Reading side-chain swaps in a minibinder against a Vagococcus minor capsid protein

The starting design is an 86-residue minibinder with three helices and two strands, modelled against a minor capsid protein from Vagococcus.

Target sequence: MSGVRIKIQTTGMKDKIKNAGKIAQEAVSVQIAVDSNEYIPKEFGALEASVFADSNFSRGQIIWGVHYAVFVYYGLHMRLRTDKNRNASHLWFEVAKTQKMGDWMRLVSNVYKKEL

Starting design: NKLVIKVLKPYALIFAKLVLLAKSKDLSKKDKKKFKKKIDKIFKEELKEVKKEEKKEDKDEDGGGLVISFTVTPEEIKKYAKLFNQ

Computed backbone of the complex, before any changes:
């Protein structure tokens, strides 16, 4: 007979958590793609563009879909042009992570704050 | 070979737990304890389901690329959550 007290209801909470997680995964995946592209050498415009064409952000899949993507990512023997992008680097996801991890986590946290 | 980053969810659920616990702060100590127990059970079940789903998705990967998984440790999540709630 404790039902007359005001308290936070947990009905449907599992579904709300699932929905918030889907929203957060998609939003942060898009942001990771945008932030990572900041470090892609500009001579690889097709590589940069491929992430928007080939990704499934709603499933948390960020895909640079050109066939040479892995080669450029790890190609430590390649010379990278920096005349149009001073931030150009191999390992562009790891570089973005070093700079932006806090922003990505804040984005995720804010989605849960909004949706719960 | 294409480059794939997979964004994994399991430890970001700690943010959800902390948000829900913060919403309970106007409850009595007794009701907070009951609410926390319910929330802990829901999150244990959800974390298990998310991990199972991610293993199933790994089986669906094609063989044409390199896959890197992005995940965050519980310790990192708690550190960020503390920073964001100050």
């Amino acid at each position: 007979m404790s039902g007359v007290r005001i308290k936070i209801q947990t009905t449907g909470m599992k579904d709300k958590i699932k929905n918030a997680g889907k929203i957060a995964q998609e939003a942060v995946s898009v942001q990771i793609a945008v932030d990572s592209n900041e470090y892609i050498p500009k001579e690889f415009g097709a590589l940069e563009a491929s992430v928007f064409a080939d990704s499934n952000f709603s499933r948390g899949q960020i895909i640079w879909g050109v066939h040479y993507a892995v080669f450029v990512y790890y190609g430590l023997h390649m010379r990278l042009r920096t005349d149009k992008n001073r931030n150009a680097s191999h390992l562009w996801f790891e570089v973005a992570k070093t700079q932006k991890m806090g922003d990505w986590m804040r984005l995720v946290s804010n989605v849960y704050k909004k949706e719960l | 070979n294409k480059l794939v980053i997979k964004v994994l969810k399991p430890y970001a659920l700690i943010f959800a737990k902390l948000v829900l616990l913060a919403k309970s702060k106007d409850l009595s100590k007794k009701d907070k304890k009951k609410f926390k127990k319910k929330i802990d059970k829901i999150f244990k079940e959800e974390l298990k389901e998310v991990k199972k789903e991610e293993k199933k998705e790994d089986k669906d990967e094609d063989g044409g690329g390199l896959v890197i998984s992005f995940t965050v440790t519980p310790e990192e999540i708690k550190k960020y959550a503390k920073l964001f709630n100050q």

The binder's first strand pairs with the target strand carrying Ile62 and Trp64. Its first helix lies against the target's Tyr112 and Leu116, while its second offers glutamates to the target's Lys14 and Lys18. Its second strand, the following loop and its third helix cover a largely nonpolar target surface that includes Tyr73, Phe93 and Met105.

The structures are computed, and each effect is judged from calculated interface scores rather than by experiment. Every design is made from, and compared with, the best one so far, called the incumbent.

1. What does K9R do in the binder's first helix? The swap is predicted to be tolerated, with no real change in standing. Arginine keeps the positive charge and rests against the target's Gln25 just as lysine does. A few contacts appear elsewhere without bringing an advantage, so the starting design remains the incumbent.

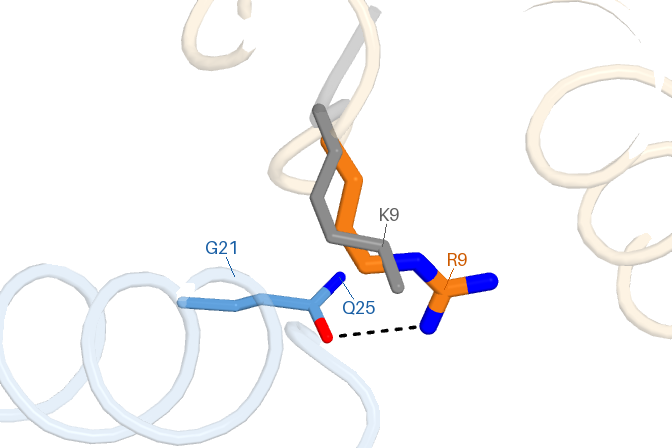
K9R beside the target's Gly21 and Gln25, with the old side chain in gray, the new one in orange and target residues in blue. Only one of the repeated predictions is pictured each time, with dashes for its possible hydrogen bonds; the description keeps to bonds found in a majority of the models.

2. How does I5V/A16L fare, trimming the first strand and enlarging the first helix? It scores far below the incumbent. Valine keeps isoleucine's contacts with the target's Ile62 and Phe93. Leu16 reaches beyond the target's Tyr112 to Ile17 and Leu116, but the binder's Leu20 and Val19, respectively, lose those same partners. Crowding is plausible, although neither swap is tested alone.

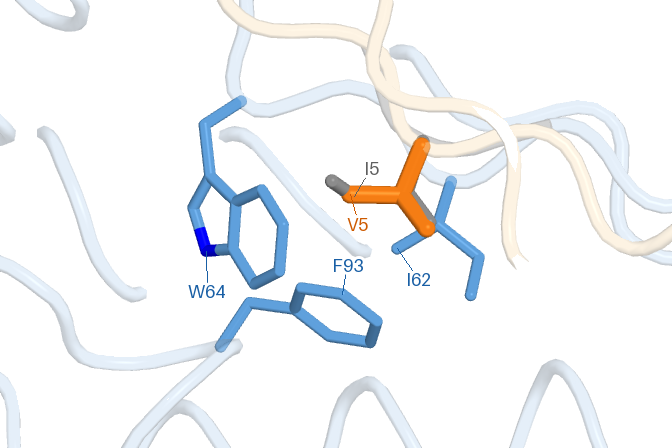
I5V with the target's Ile62, Trp64 and Phe93.

3. What about A12L, elsewhere on the first helix? This design scores above the incumbent and replaces it. Alanine only grazes the target's Val108 and Tyr112, whereas leucine packs against both, reaches Gln25 and gains a hydrogen bond from its backbone to Tyr112. The larger nonpolar side chain probably fills a vacant space between target helices.

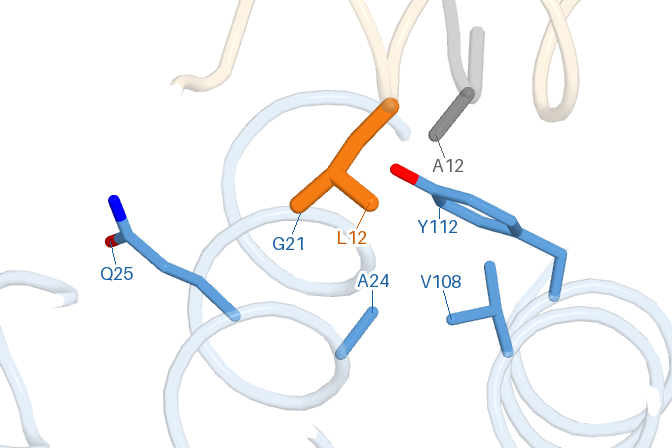
A12L among the target's Gly21, Ala24, Gln25, Val108 and Tyr112.

4. Does E61D/F84Q, in the second and third helices, change the picture? The pair is predicted to be damaging and is dropped. The shorter Asp61 loses a faint touch on the target's Gln61. Gln84 keeps the target's Ser109 and gains a backbone hydrogen bond to Lys113, but leaves Val108. Giving up aromatic packing may be the cost, though the two effects cannot be separated.

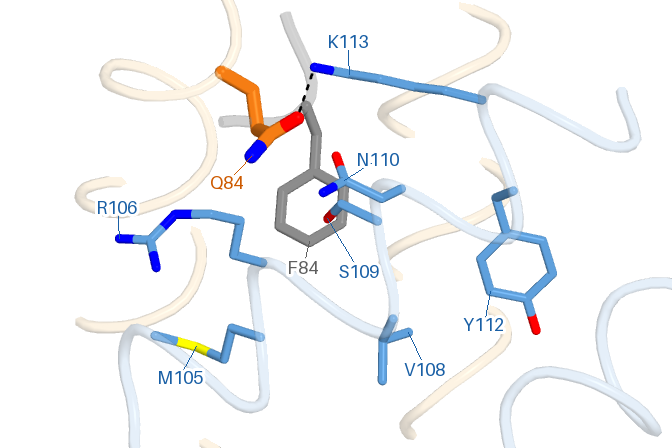
F84Q near the target's Met105, Val108, Ser109 and Lys113.

5. How does K9R behave now that the binder has Leu12? It scores below the incumbent, so lysine stays. Either side chain lies against the target's Gln25, and the other changes are all added contacts, which leaves the decline unexplained. A swap that is neutral in one background need not be neutral in another.

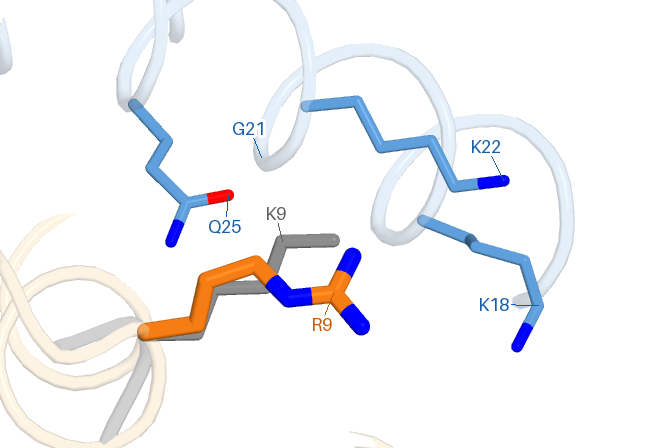
K9R with the target's Lys18, Gly21, Lys22 and Gln25.

6. What follows from K6S/E76Y, in the first strand and third helix? The prediction is that they are damaging, and the incumbent stands. Serine, like lysine, hardly meets the target's Gly60. Tyr76 packs against the target's Met101 but gives up glutamate's salt bridge to Lys97. That lost charge pair is a reasonable suspect, although the serine may contribute.

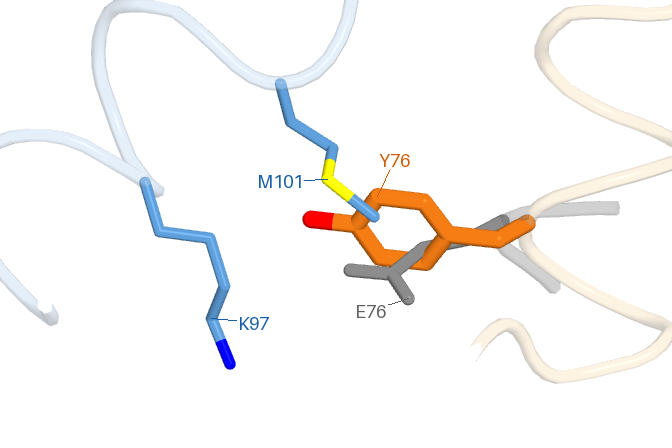
E76Y beside the target's Lys97 and Met101.

7. Where does K52E/P74K land, with one swap in the second helix and one in the third? It lands below the incumbent and is discarded. Neither position has a lasting contact with the target before or after, so the interface contacts offer no explanation. An effect on the binder's own shape or charge balance is possible.

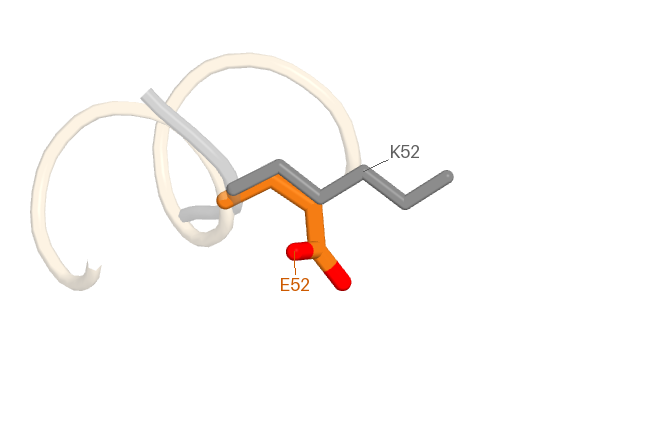
K52E, with no target residue near enough to be drawn.

8. How does L12M compare, exchanging a branched side chain for a flexible one? It scores about level with the incumbent, which keeps leucine. Methionine retains the target's Gln25, Val108 and Tyr112 and adds Ala24, while the backbone hydrogen bond to Tyr112 disappears. This space appears to accept either sizeable nonpolar residue.

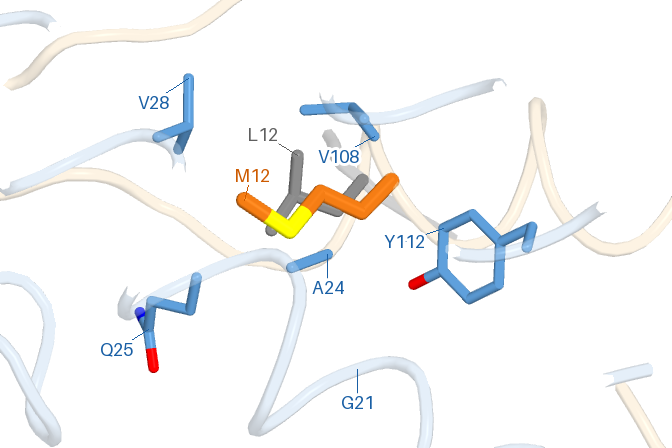
L12M among the target's Ala24, Gln25, Val28, Val108 and Tyr112.

9. What happens with F15I/L83Y, which removes a ring from the first helix and adds one to the third? The pair is predicted to be tolerated, without displacing the incumbent. Ile15 keeps the target's Met105 and trades Tyr112 for Val108 and Ser109. Tyr83 preserves leucine's contacts and adds the target's Gly102. Packing seems to be redistributed, although opposing effects could also cancel.

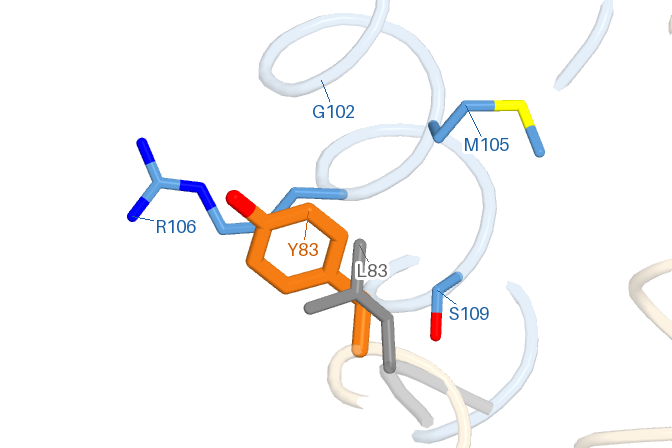
L83Y near the target's Gly102, Met105, Arg106 and Ser109.

10. And L13R/L66V, replacing leucines in the first helix and second strand? This design scores below the incumbent and is set aside. Arg13 only skims the target, bringing a positive charge near its Lys18. The shorter Val66 keeps the target's Val70 but no longer reaches Tyr74, and the binder's Leu12 loses its packing on the target's Tyr112. Either swap could be responsible.

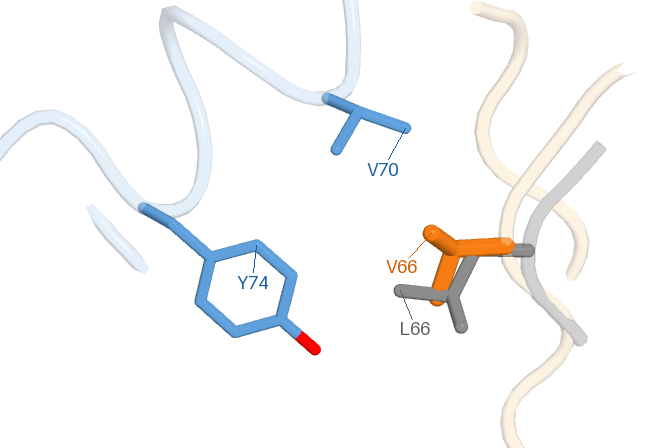
L66V with the target's Val70 and Tyr74.

11. What does the larger ring of Y80W bring to the third helix? It is predicted to be damaging, so tyrosine stays. Tyr80 covers the target's Met101, Gly102 and Met105, while tryptophan keeps only the latter two. The bulkier ring probably fits this helical surface less well: a bigger side chain need not cover more of the target.

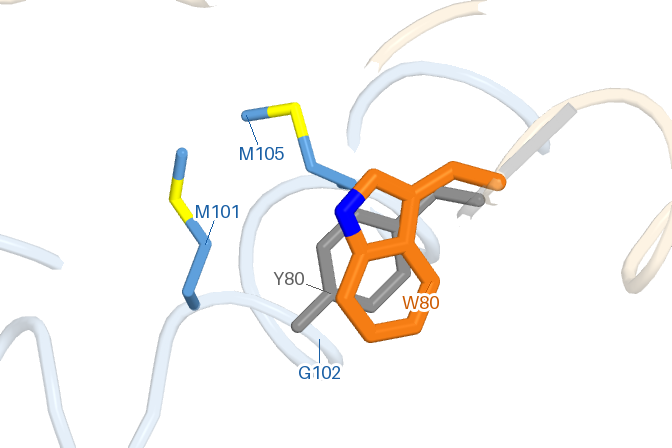
Y80W against the target's Met101, Gly102 and Met105.

12. How does N1M/K6R do, at either end of the first strand? It is predicted to be advantageous and becomes the incumbent. Met1 repeats asparagine's backbone hydrogen bonds and its packing on the target's Val70. Where Lys6 scarcely touches the target's Gly60, arginine hydrogen-bonds to the backbone of Arg59 and packs on Gln61. Arginine makes the more visible change, but the gain belongs to the pair.

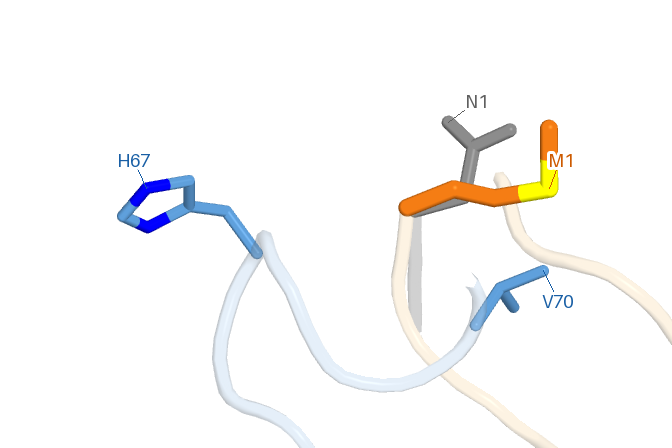
N1M beside the target's His67 and Val70.

13. What if K9Q removes a charge from the first helix? The design scores far below the incumbent and is dropped. Glutamine actually adds hydrogen bonds to the target's Gln25 and the backbone of Gly21. Elsewhere, however, the binder's Val19, Glu46 and Leu83 lose links to the target's Leu116, Lys18 and Ser109, respectively. The local gains may come with a less favorable overall fit.

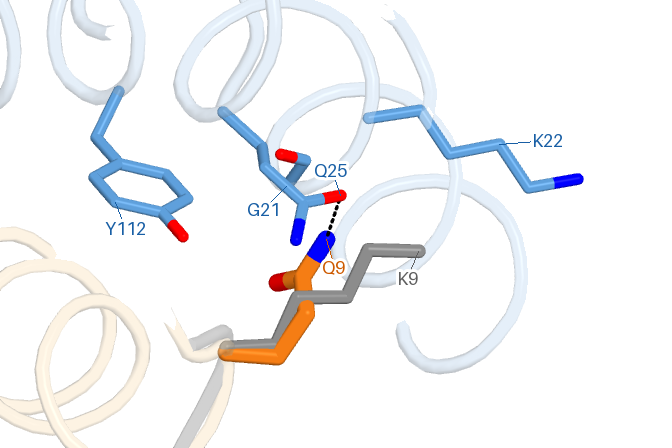
K9Q with the target's Gly21, Lys22, Gln25 and Tyr112.

14. What comes of A16R/L27A, in the first helix and the following loop? It is predicted to be severely damaging, leaving the incumbent in place. Arg16 loses alanine's contact with the target's Tyr112, and Ala27 loses a marginal one with Ile6. The binder's Leu12 and Leu20 also shed packing. Both designs that enlarge position 16 fall far, which suggests limited room, though each carries a second swap.

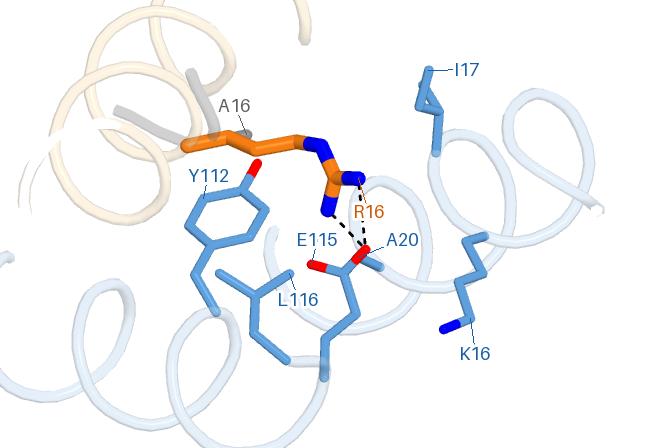
A16R near the target's Ile17, Ala20, Tyr112 and Leu116.

15. How is E53L/F84Y received, in the second and third helices? It is predicted to be tolerated, scoring about the same, and the incumbent stays. Position 53 makes no persistent target contact in either form. Tyr84 keeps the target's Ser109 and exchanges Val108 for Arg106. Since Val108 is lost here as in the Gln84 design, keeping a ring may matter more than keeping that particular contact.

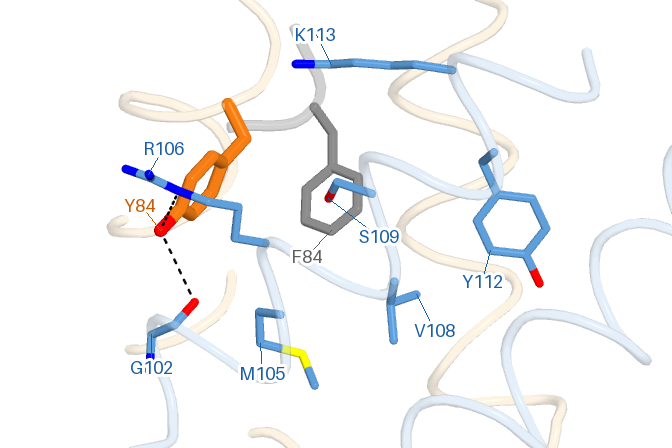
F84Y near the target's Arg106, Val108, Ser109 and Tyr112.

16. What do the tryptophans of V4W/F43W do to the first strand and second helix? Together they score below the incumbent and are not kept. Trp4 meets only the target's Ile63, as valine does, and Trp43 loses phenylalanine's contact with Ile17. The binder's Arg6 also lets go of the target's Arg59 and Gln61. One or both rings may disturb the surrounding fit.

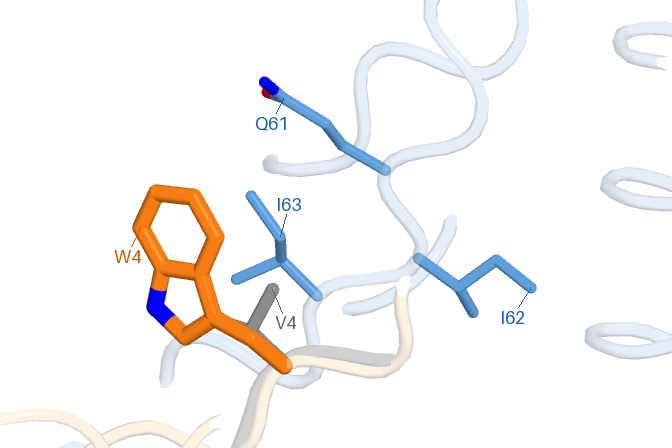
V4W along the target's Gln61, Ile62 and Ile63.

17. What about D60E/V72I, which adds a carbon in the second helix and another in the loop before the third? The design scores above the incumbent and takes its place. Asp60 barely reaches the target's Arg59, while the longer glutamate forms a salt bridge with it. Ile72 keeps the target's Met101 and extends to Met105. Both swaps plausibly close small gaps without changing chemistry, but their shares are unknown.

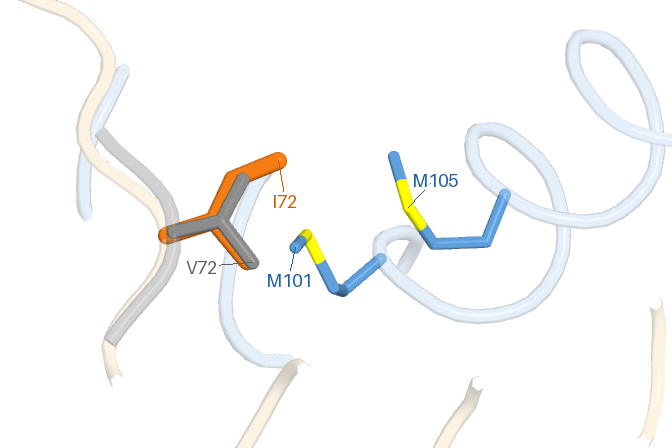
V72I against the target's Met101 and Met105.

18. What does the added hydroxyl of F70Y do in that same loop? The swap is predicted to be highly damaging, and phenylalanine stays. Phe70 nestles among the target's Ile32, Phe93, Lys97, Met101 and Trp104, whereas tyrosine retains only a faint touch on Phe93. This largely nonpolar pocket probably lacks the room or a hydrogen-bond partner for the hydroxyl.

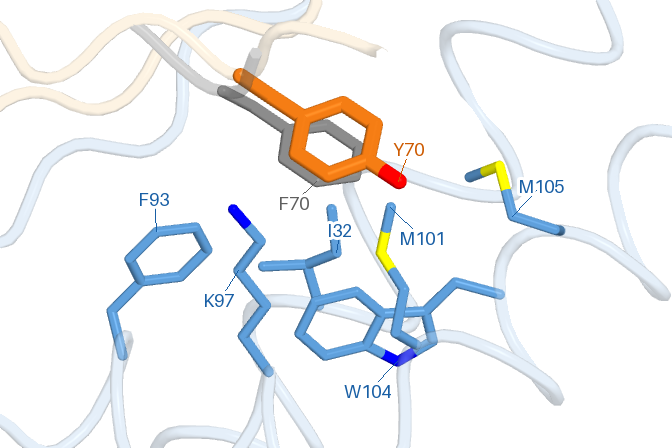
F70Y with the target's Ile32, Phe93, Lys97, Met101, Trp104 and Met105.

The best design overall carries N1M/K6R/A12L/D60E/V72I. It scores far above the starting design, and its interface is predicted with confidence.

Final design: MKLVIRVLKPYLLIFAKLVLLAKSKDLSKKDKKKFKKKIDKIFKEELKEVKKEEKKEDKEEDGGGLVISFTITPEEIKKYAKLFNQ

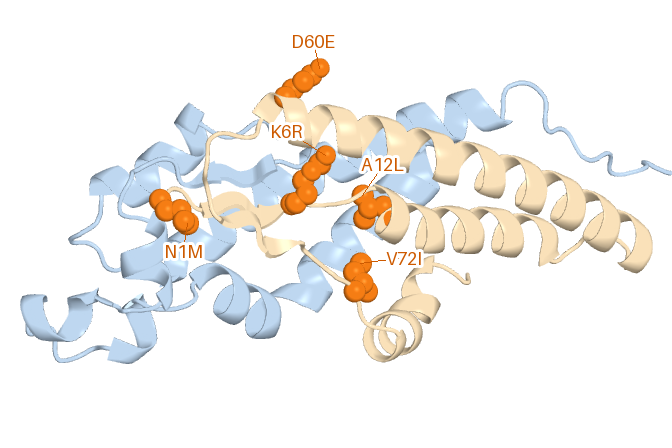
The final complex, with the target in pale blue, the binder in pale orange and side chains that differ from the start as orange spheres.

The predictions favor a binder that pairs its first strand with the target's Ile62 and Trp64 and fits nonpolar side chains closely to the neighboring helices. On the binder, the clearest preferences are phenylalanine at 70 for the pocket by the target's Phe93 and Trp104, leucine or methionine at 12 against its Val108 and Tyr112, and tyrosine at 80 over its Met101 and Met105. Lysine remains the safest choice at binder position 9.

Paired swaps give more tentative support to the binder's Ala16, Leu66, Ile72 and a ring at 84. They also favor its Arg6 reaching the target's backbone, with Glu60 and Glu76 meeting the target's Arg59 and Lys97. The predictions argue against a hydroxyl at binder position 70, glutamine at 9 and tryptophan at 80 and, less certainly, against bulk at 16 or tryptophans at 4 and 43.